The target was a thioester reductase (TE) domain-containing protein from Bacillaceae.

Target sequence: MNHIYFITGYPGFIATKLVSAIQTEYPSSTFYLLILKHEREIAERKLKSQPKNVHLVEGDITKHDLGLDTNTIEDLYESVTHCVHLAALYDLTVAYEPAYLCNVVGTKNVLTFLGKCPSLQRFCYFSTAYVSGDEKGLMMENDIRMPSRFRNYYEQTKHEAEVQVRNKMHELPITIIRPGIIVGDSKTGETLKFDGPYFMMQFIKRLAKFPIPYIGKTSSKIHLVPIDFIIEASVFLMHDRVGESKTYHVLSPNSPSIQEAYTLLCQELLGKKPSWTLNRKIAEQCLSISYISKWLGVPLETLSYFSHDATYDTSQLLQDLDGSGIECRSFNEYVGAIVNYYKNNAHDKSLIRY

Starting minibinder: GKEEKKAAIRFMAELVRAFIKPDEKNMLKALEEFLEDVLEDIEEEEDDSDEVDADELSEDFKKALRKHGVDPDSPHAKKLADNIKDVLEELNQ

This is the structural model for those sequences.
């Protein structure tokens, strides 16, 4: 139990939950949380009741030596046993240059650092299922082929970063986690942001006076994952030998169709089902107009994710979690918690993303 | 602009159409004529303002209902006309 963790992406949502889960399972562990200088006060507030073995380290993954002074980085070289790299610029509208600097150059700098850590037992890298871009069909967990197109520079730079991580898998003990579309906790519904599938609820709520439409016809699936499953699976896979040199699609093995998920959300929000279909092109024309898009609560750029015809293999995930007691609840089992949290917090501006 | 007004009107018309049963053929014809007339009027406008007159359009829909033999004072027809007004007022914000 003498684990020494170096974690990027604190005080982000996943990082905060991951640190807490690891502290519970490995109470003697020491943590070095890399934070940006302007994030120190937020990070300190989140740590007020935390154990004494958590250290905030000011740095920047985009800088040489992670922006750390010589004494600090040399101490880390000698001691770090586990690294979790979560820091990324997540923004579907981001320009290429900031995304490349944070996601690609930053990841390369972390890999360079880890190459100098002789005590390293595991590096857990958080990627995304959407390294597949707009490719259709079945995506395998070990597939990193270049897609025909990326929807945005976030996807493109996450793909580039994962390629760099994979090039080190024979040198470093690496576990790659590719989450799907993250939603709140499956028991409490708690989340830090109302984006992605939460825009469906904004749309449904705005149209509550009317018969609710589906947007176009689609058989596409939506690859949801509650945050608690991400944390439980990741903590297990990054510490168990089974997870070494593996890549995992950490998302629901039984993903609903977009229509099924939307119907469940509508039923939970309003007690009724969608009853007609709005033509996809009419919906796109409406969402291309800023004040209509804002009134509906749905950004135009999210619409392409609701027609994505990919499915994601989870065979390695299921095999390696077998016997662990860790399972992903089906969306129909936790949609109530998601909707209840949304209803109670829908006016909270810190959660609203559109 | 004219294109933004037309998109708002088409969206409103789709919402109103969802209230109309398939066998209410005269009401569907009234909605289609109303929509065609409003889109034509927008195309002919001299001023490229984003605003629409929600009261006027609601009354224009009632006129289209009467023309097609639908009582605009029936509860169902009044609800549709009021919904046209409400949506257009919200979109003008």
């Amino acid at each position: 139990m003498n684990h020494i963790y170096f974690i990027t992406g604190y005080p982000g949502f996943i990082a905060t939950k991951l640190v807490s889960a690891i502290q519970t399972e490995y109470p003697s562990s020491t943590f070095y949380l890399l934070i940006l200088k302007h994030e120190r006060e937020i990070a300190e507030r989140k740590l007020k009741s935390q154990p004494k073995n958590v250290h905030l380290v000011e740095g920047d993954i985009t800088k040489h030596d992670l922006g750390l002074d010589t004494n600090t980085i040399e101490d880390l070289y000698e001691s770090v046993t586990h690294c979790v790299h979560l820091a990324a610029l997540y923004d579907l509208t981001v320009a290429y240059e900031p995304a490349y600097l944070c996601n690609v150059v930053g990841t390369k700098n972390v890999l360079t650092f880890l190459g100098k850590c002789p005590s390293l037992q595991r590096f857990c890298y958080f990627s995304t299922a959407y390294v597949s871009g707009d490719e259709k069909g079945l995506m395998m967990e070990n597939d990193i082929r270049m897609p025909s197109r990326f929807r945005n520079y976030y996807e493109q730079t996450k793909h580039e970063a994962e390629v760099q991580v994979r090039n080190k898998m024979h040198e470093l003990p690496i576990t790659i986690i590719r989450p799907g579309i993250i939603v709140g906790d499956s028991k409490t519904g708690e989340t830090l942001k109302f984006d992605g599938p939460y825009f469906m609820m904004q749309f449904i709520k705005r149209l509550a006076k009317f018969p609710i439409p589906y947007i176009g016809k689609t058989s596409s699936k939506i690859h949801l994952v509650p945050i608690d499953f991400i944390i439980e699976a990741s903590v297990f896979l990054m510490h168990d030998r089974v997870g070494e040199s593996k890549t995992y699609h950490v998302l629901s093995p039984n993903s609903p169709s977009i229509q099924e998920a939307y119907t469940l959300l509508c039923q939970e929000l309003l007690g009724k089902k969608p009853s007609w279909t709005l033509n996809r092109k009419i919906a796109e024309q409406c969402l291309s107009i800023s004040y209509i898009s804002k009134w509906l609560g749905v950004p135009l750029e999210t619409l392409s994710y609701f027609s994505h015809d990919a499915t994601y293999d989870t065979s390695q995930l299921l095999q390696d979690l077998d016997g662990s007691g860790i399972e992903c609840r089906s969306f129909n089992e936790y949609v109530g918690a998601i909707v209840n949290y949304y209803k109670n917090n829908a006016h909270d501006k810190s959660l609203i993303r559109y | 602009g004219k294109e933004e007004k037309k998109a708002a009107i088409r969206f409103m018309a789709e919402l109103v159409r969802a209230f109309i049963k398939p066998d209410e053929k005269n009401m569907l014809k009234a909605l289609e004529e109303f929509l065609e007339d409003v889109l034509e009027d927008i195309e002919e406008e001299e001023d490229d303002s984003d605003e629409v007159d929600a009261d006027e359009l609601s009354e224009d829909f009632k006129k289209a209902l009467r023309k097609h033999g639908v009582d605009p004072d029936s509860p169902h027809a009044k609800k549709l006309a009021d919904n046209i007004k409400d949506v257009l007022e919200e979109l003008n914000q």

All structures and changes in binding here were computed, not measured.

## Round 1: Phe19→Val

In the binder's first helix, Phe19 rested against target loop residues Phe210 and Pro211. Phe19→Val left the design an equally good binder in the prediction, so the starting sequence remained the working design. Valine kept Pro211 and lost Phe210, suggesting that the aromatic contact brought little net benefit.

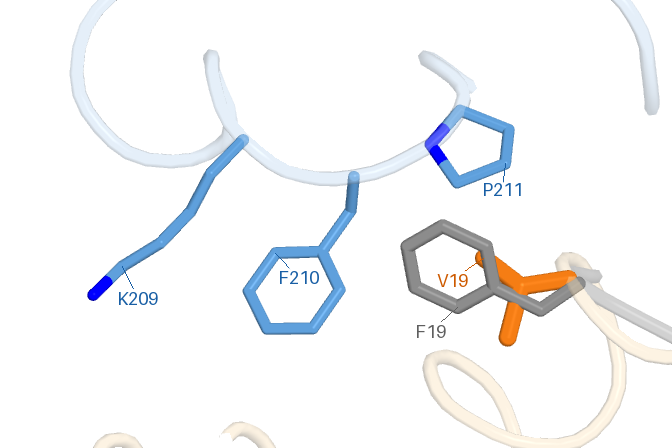
Phe19→Val beside target Lys209, Phe210 and Pro211, with the old side chain in gray, the new one in orange and target residues in blue. These views use one predicted model apiece and draw its polar contacts as dashes; the text follows the consensus of the predictions, so the two can differ.

## Round 2: Glu14→Phe

Binder Glu14, also in helix 1, lay against target Trp276, Leu278 and Ile282. In the model, Glu14→Phe seemed unfavorable to binding, and it was dropped. The variant could not be placed reliably on the target. Although these neighbors are hydrophobic, a rigid ring may have been too bulky for the space.

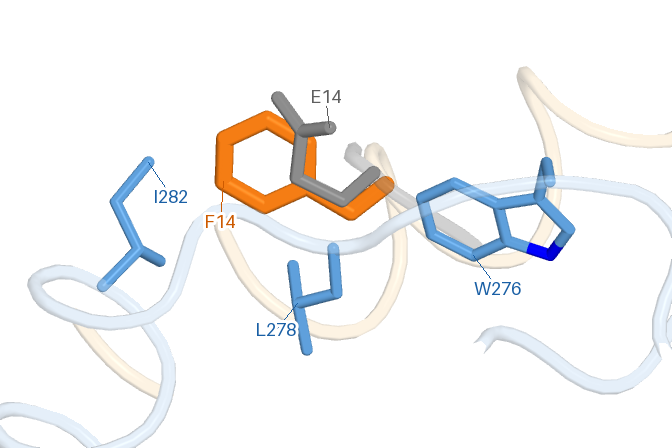
Glu14→Phe with target Trp276, Leu278 and Ile282.

## Round 3: Phe11→Asn

One turn earlier, binder Phe11 sat among target Cys286, Trp295 and Leu296. Phe11→Asn was predicted to disfavor complex formation strongly, so phenylalanine stayed. No dependable bound structure emerged, but a small polar amide was presumably a poor replacement for a large ring covering a nonpolar patch.

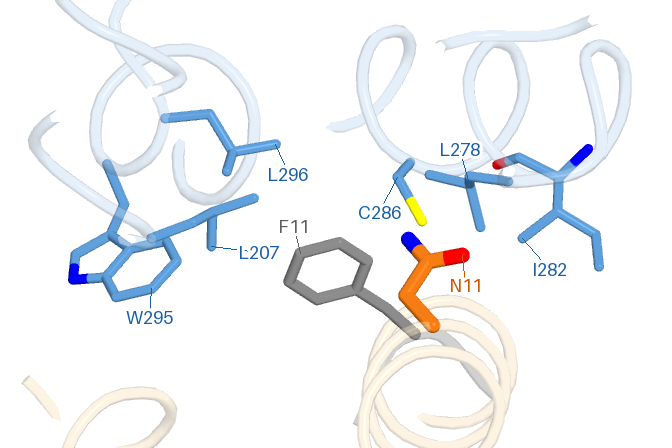
Phe11→Asn laid onto the earlier design's pose, with target Leu207, Leu278, Ile282, Cys286, Trp295 and Leu296.

## Round 4: Val52→Phe

Val52, in a binder loop, had no consistent contact with the target. Under Val52→Phe, predicted affinity went up, and the substitution joined the working design.

The new ring only grazed target Tyr291. Elsewhere, binder Phe11 gained target Leu278, while binder Glu4 lost Tyr291. A small shift in how the binder sat may have contributed, but these contacts did not clearly explain the gain.

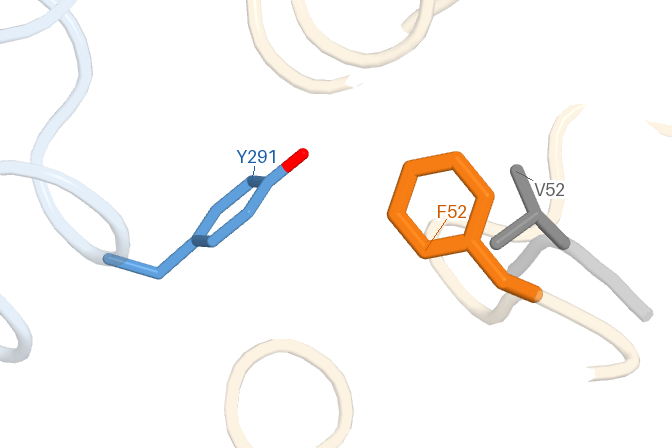
Val52→Phe with target Tyr291.

## Round 5: Glu90→Leu

Glu90, in binder helix 4, both leaned on target Trp295 and hydrogen-bonded to it. Carrying Glu90→Leu, the binder was expected to be weaker than the working design, which kept its glutamate.

Leucine still touched Trp295, and binder Leu15 picked up target Trp276, but the hydrogen bond was gone. A hydrocarbon side chain cannot accept a bond from an indole NH, which plausibly accounted for the loss.

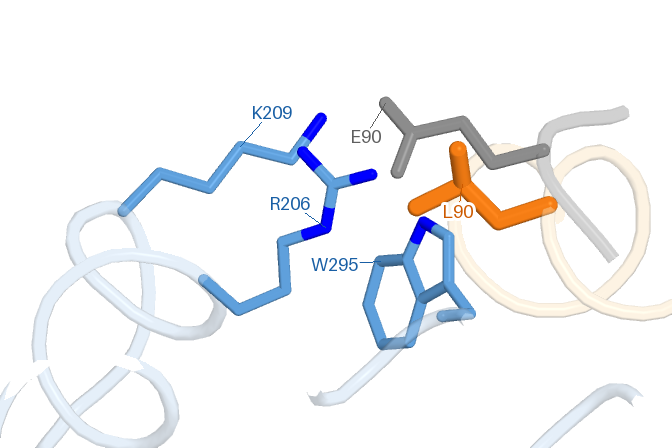
Glu90→Leu with target Arg206, Lys209 and Trp295.

## Round 6: Phe19→Ala

Binder Phe19 still contacted target Phe210 and Pro211. For this binder, Phe19→Ala helped predicted binding greatly and was carried forward.

Alanine retained only Pro211, but contacts changed across both interface helices. Binder Leu15 gained target Trp276, binder Asn83 gained target Lys209, and binder Val87 gained target Trp295, which binder Phe11 gave up. Removing bulk may have let the helices settle more favorably. Valine had brought no such benefit in round 1, perhaps because it was still too large or, being β-branched, suited the helix less well. It had also been tested without Phe52 in the binder.

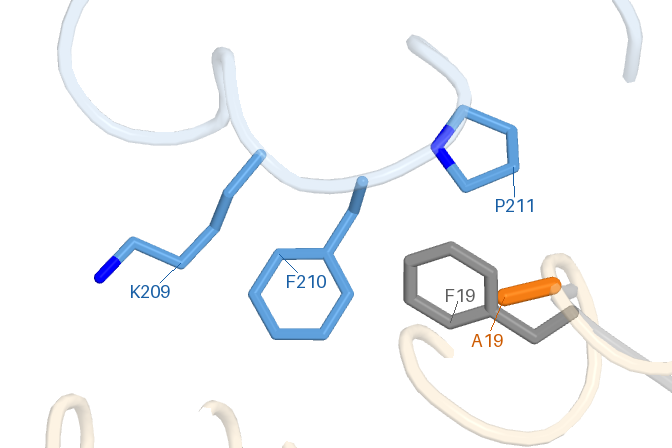
Phe19→Ala with target Lys209, Phe210 and Pro211.

## Round 7: Ala7→Ile/Met12→Leu

In binder helix 1, Ala7 only brushed target Cys286 and Ile289, and Met12 had no lasting target contact. Ala7→Ile/Met12→Leu made for a stronger predicted binder, and both substitutions entered the working design.

Ile7 fitted against target Gln285, Cys286 and Ile289, while Leu12 just reached target Phe210. The larger nonpolar side chain at position 7 may have filled space that alanine left open. Neither substitution was tested alone, however, so the credit belonged to the pair.

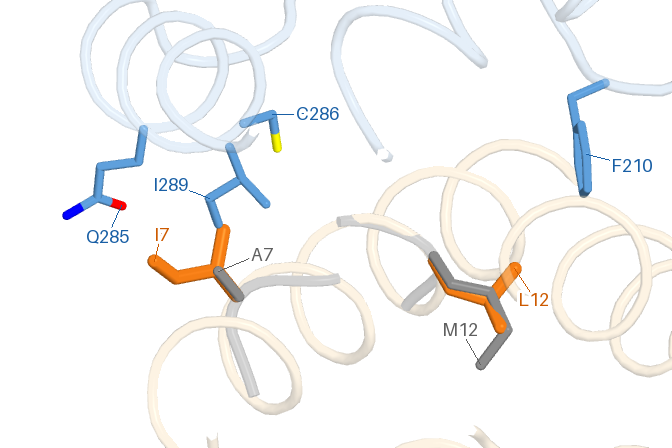
Ala7→Ile/Met12→Leu with target Phe210, Gln285, Cys286 and Ile289.

## Round 8: Val87→Phe

Val87, in binder helix 4, touched both Phe210 and Trp295 of the target. Placed in the working design, Val87→Phe seemed inconsequential for modelled binding and was not kept. The ring held Trp295 but lost Phe210, while binder Phe11 gained target Leu207. The extra bulk apparently traded one contact for another.

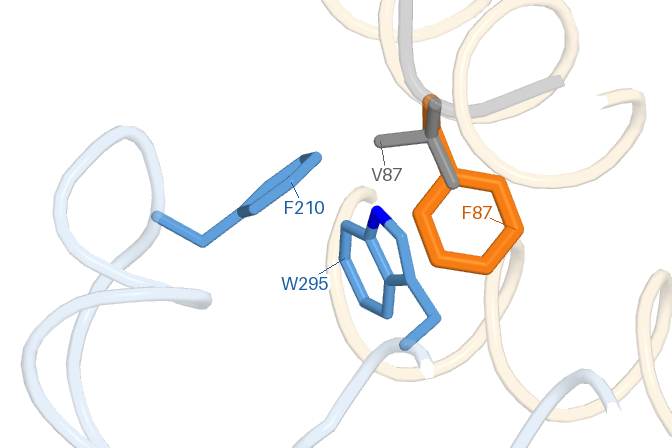
Val87→Phe with target Phe210 and Trp295.

## Round 9: Glu4→Asp/Lys79→Arg

Glu4, early in binder helix 1, lay against target Ile289, and Lys79 in binder helix 4 skimmed target Lys209. Glu4→Asp/Lys79→Arg likely left complex formation unaffected, according to the prediction, and the working design stood.

Asp4 kept the Ile289 contact, and Arg79 found no regular partner on the target. Both substitutions preserved charge at lightly engaged positions, which probably explained the lack of effect.

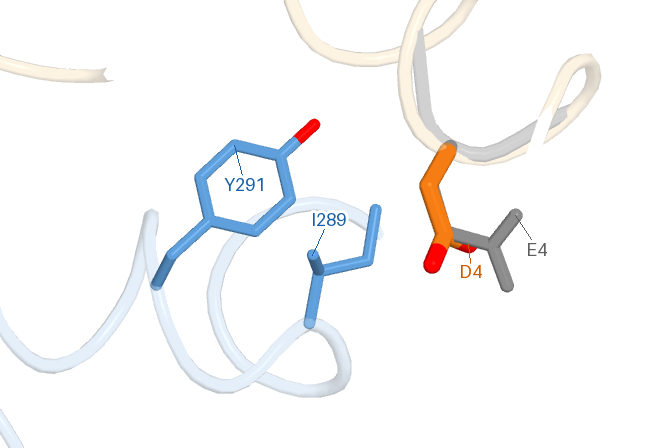
Glu4→Asp with target Ile289 and Tyr291.

## Round 10: Glu4→Ser/Leu15→Ile

Binder Glu4 touched target Ile289, while Leu15, farther along the same helix, nestled among target Leu207, Phe210 and Trp276. Under Glu4→Ser/Leu15→Ile, computed affinity held steady, and neither substitution was adopted.

Ser4 kept Ile289 and added packing and hydrogen bonds with target Tyr291, including one involving the backbone. Ile15 kept Phe210 and Trp276 but lost Leu207, which binder Phe11 picked up. Gains and losses may have cancelled, or each may have been minor, since hydrogen bonds near an interface edge compete with water.

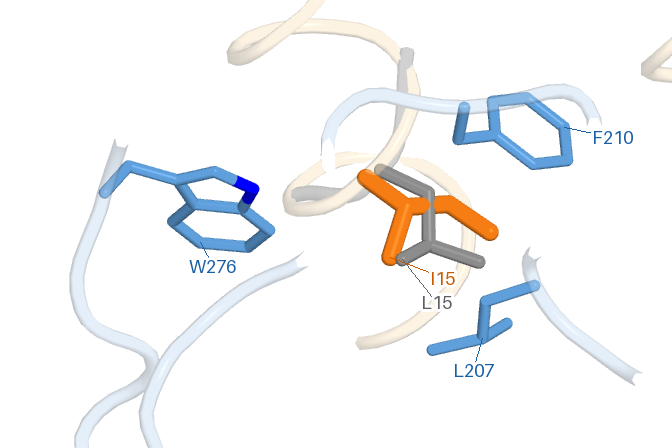
Leu15→Ile with target Leu207, Phe210 and Trp276.

## Round 11: Glu14→Ala

By now, binder Glu14 rested on target strand residues Trp276 and Leu278. Carrying Glu14→Ala, the binder was predicted to be about as strong as the working design, so Glu14 stayed. Alanine touched only Trp276, which suggested that neither the charge nor the reach to Leu278 contributed much.

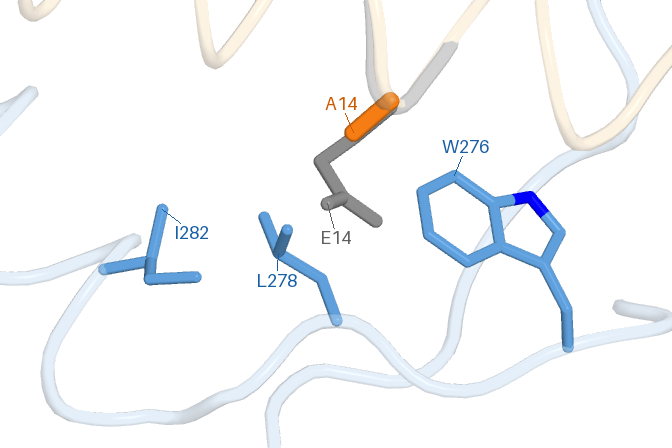
Glu14→Ala with target Trp276, Leu278 and Ile282.

## Round 12: Asp86→Lys

Asp86, in binder helix 4, formed a salt bridge with target Lys209. Asp86→Lys was binding-neutral in the calculation and was not retained. The new lysine lay against Lys209 without the bridge. The ion pair may have been worth little in water, and two flexible lysines can touch while holding their charges apart.

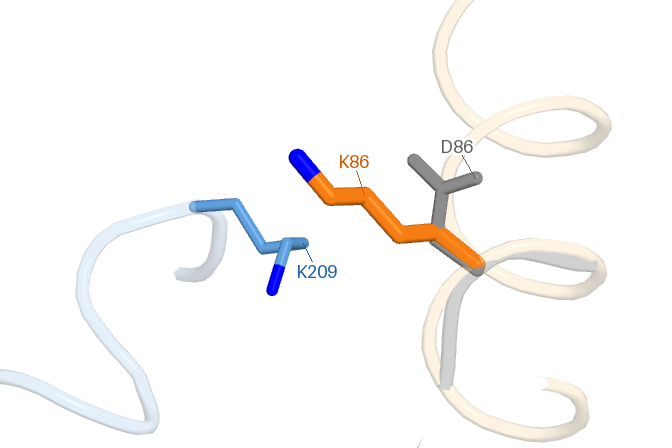
Asp86→Lys with target Lys209.

## Round 13: Glu14→Ile

Binder Glu14 again started out against target Trp276 and Leu278. Glu14→Ile left an equally good predicted binder, and the working design was unchanged.

Isoleucine kept Trp276 and exchanged Leu278 for target Ile282. With glutamate, alanine and isoleucine all comparable, phenylalanine's poorer showing looked like a matter of size or shape, although it had been tested in an earlier design.

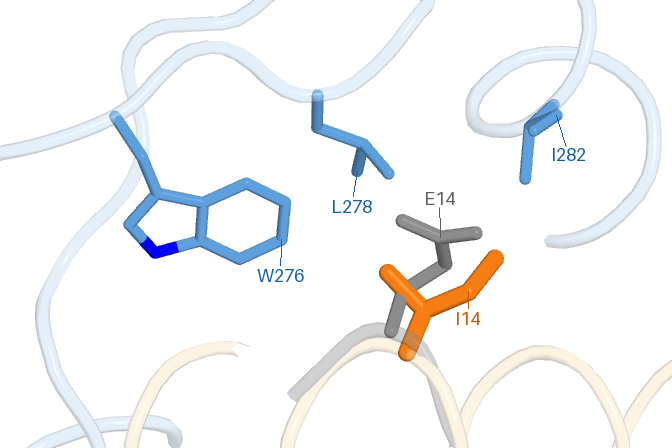
Glu14→Ile with target Trp276, Leu278 and Ile282.

## Round 14: Glu56→Lys/Leu91→Phe

Glu56, in binder helix 3, made no persistent target contact, whereas Leu91 in helix 4 sat against target Tyr291, Ile292 and Trp295. Glu56→Lys/Leu91→Phe seemed to matter little for predicted binding, and the pair was set aside.

Lys56 did not engage the target either, and Phe91 kept leucine's partners. Binder Phe52 settled onto Tyr291, while binder Glu90 lost a salt bridge with target Arg206. The added packing may have offset that loss.

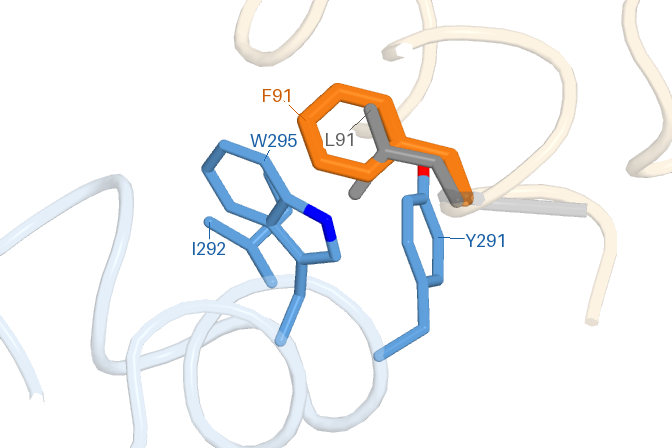
Leu91→Phe with target Tyr291, Ile292 and Trp295.

## What the predictions favored

The best design of the series carried Ala7→Ile/Met12→Leu/Phe19→Ala/Val52→Phe. It was predicted to bind far better than the start, with a confidently modelled interface.

Final sequence: GKEEKKIAIRFLAELVRAAIKPDEKNMLKALEEFLEDVLEDIEEEEDDSDEFDADELSEDFKKALRKHGVDPDSPHAKKLADNIKDVLEELNQ

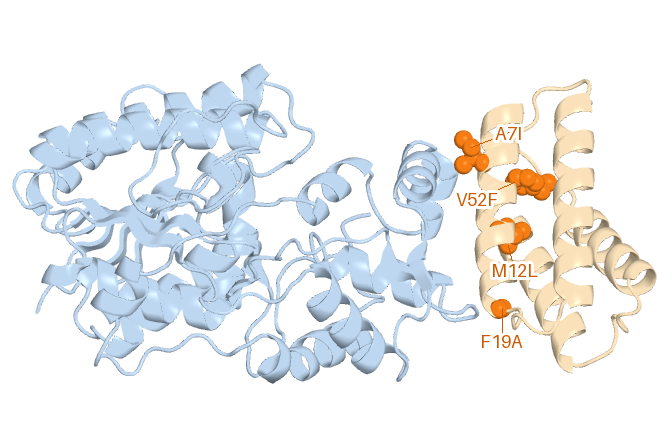
The final complex, with the target in pale blue, the binder in pale orange and the side chains that differ from the start as orange spheres.

The predictions favored a largely hydrophobic face built from binder helices 1 and 4. On helix 1, that meant a large nonpolar Phe11 against target Leu278, Cys286 and Leu296, and an aliphatic Leu15 against target Leu207, Phe210 and Trp276. Small residues lay against target Pro211: binder Ala18, which was never varied, and Ala19, which gave the largest predicted gain. The binder's Ile7 and Leu12 were favored as a pair, and its loop Phe52 helped for less obvious reasons.

On helix 4, binder Val87 and Leu91 supplied nonpolar contacts around target Trp295, and variants with phenylalanine at either position were no better. The polar residue most worth keeping was binder Glu90, which hydrogen-bonded to Trp295 and, in the final model, paired with target Arg206. Binder positions 4, 14 and 86 were more forgiving.

The binder features that the predictions argued against were a small polar residue such as asparagine at 11, a bulky ring at 14 or 19, and a purely nonpolar side chain such as leucine at 90.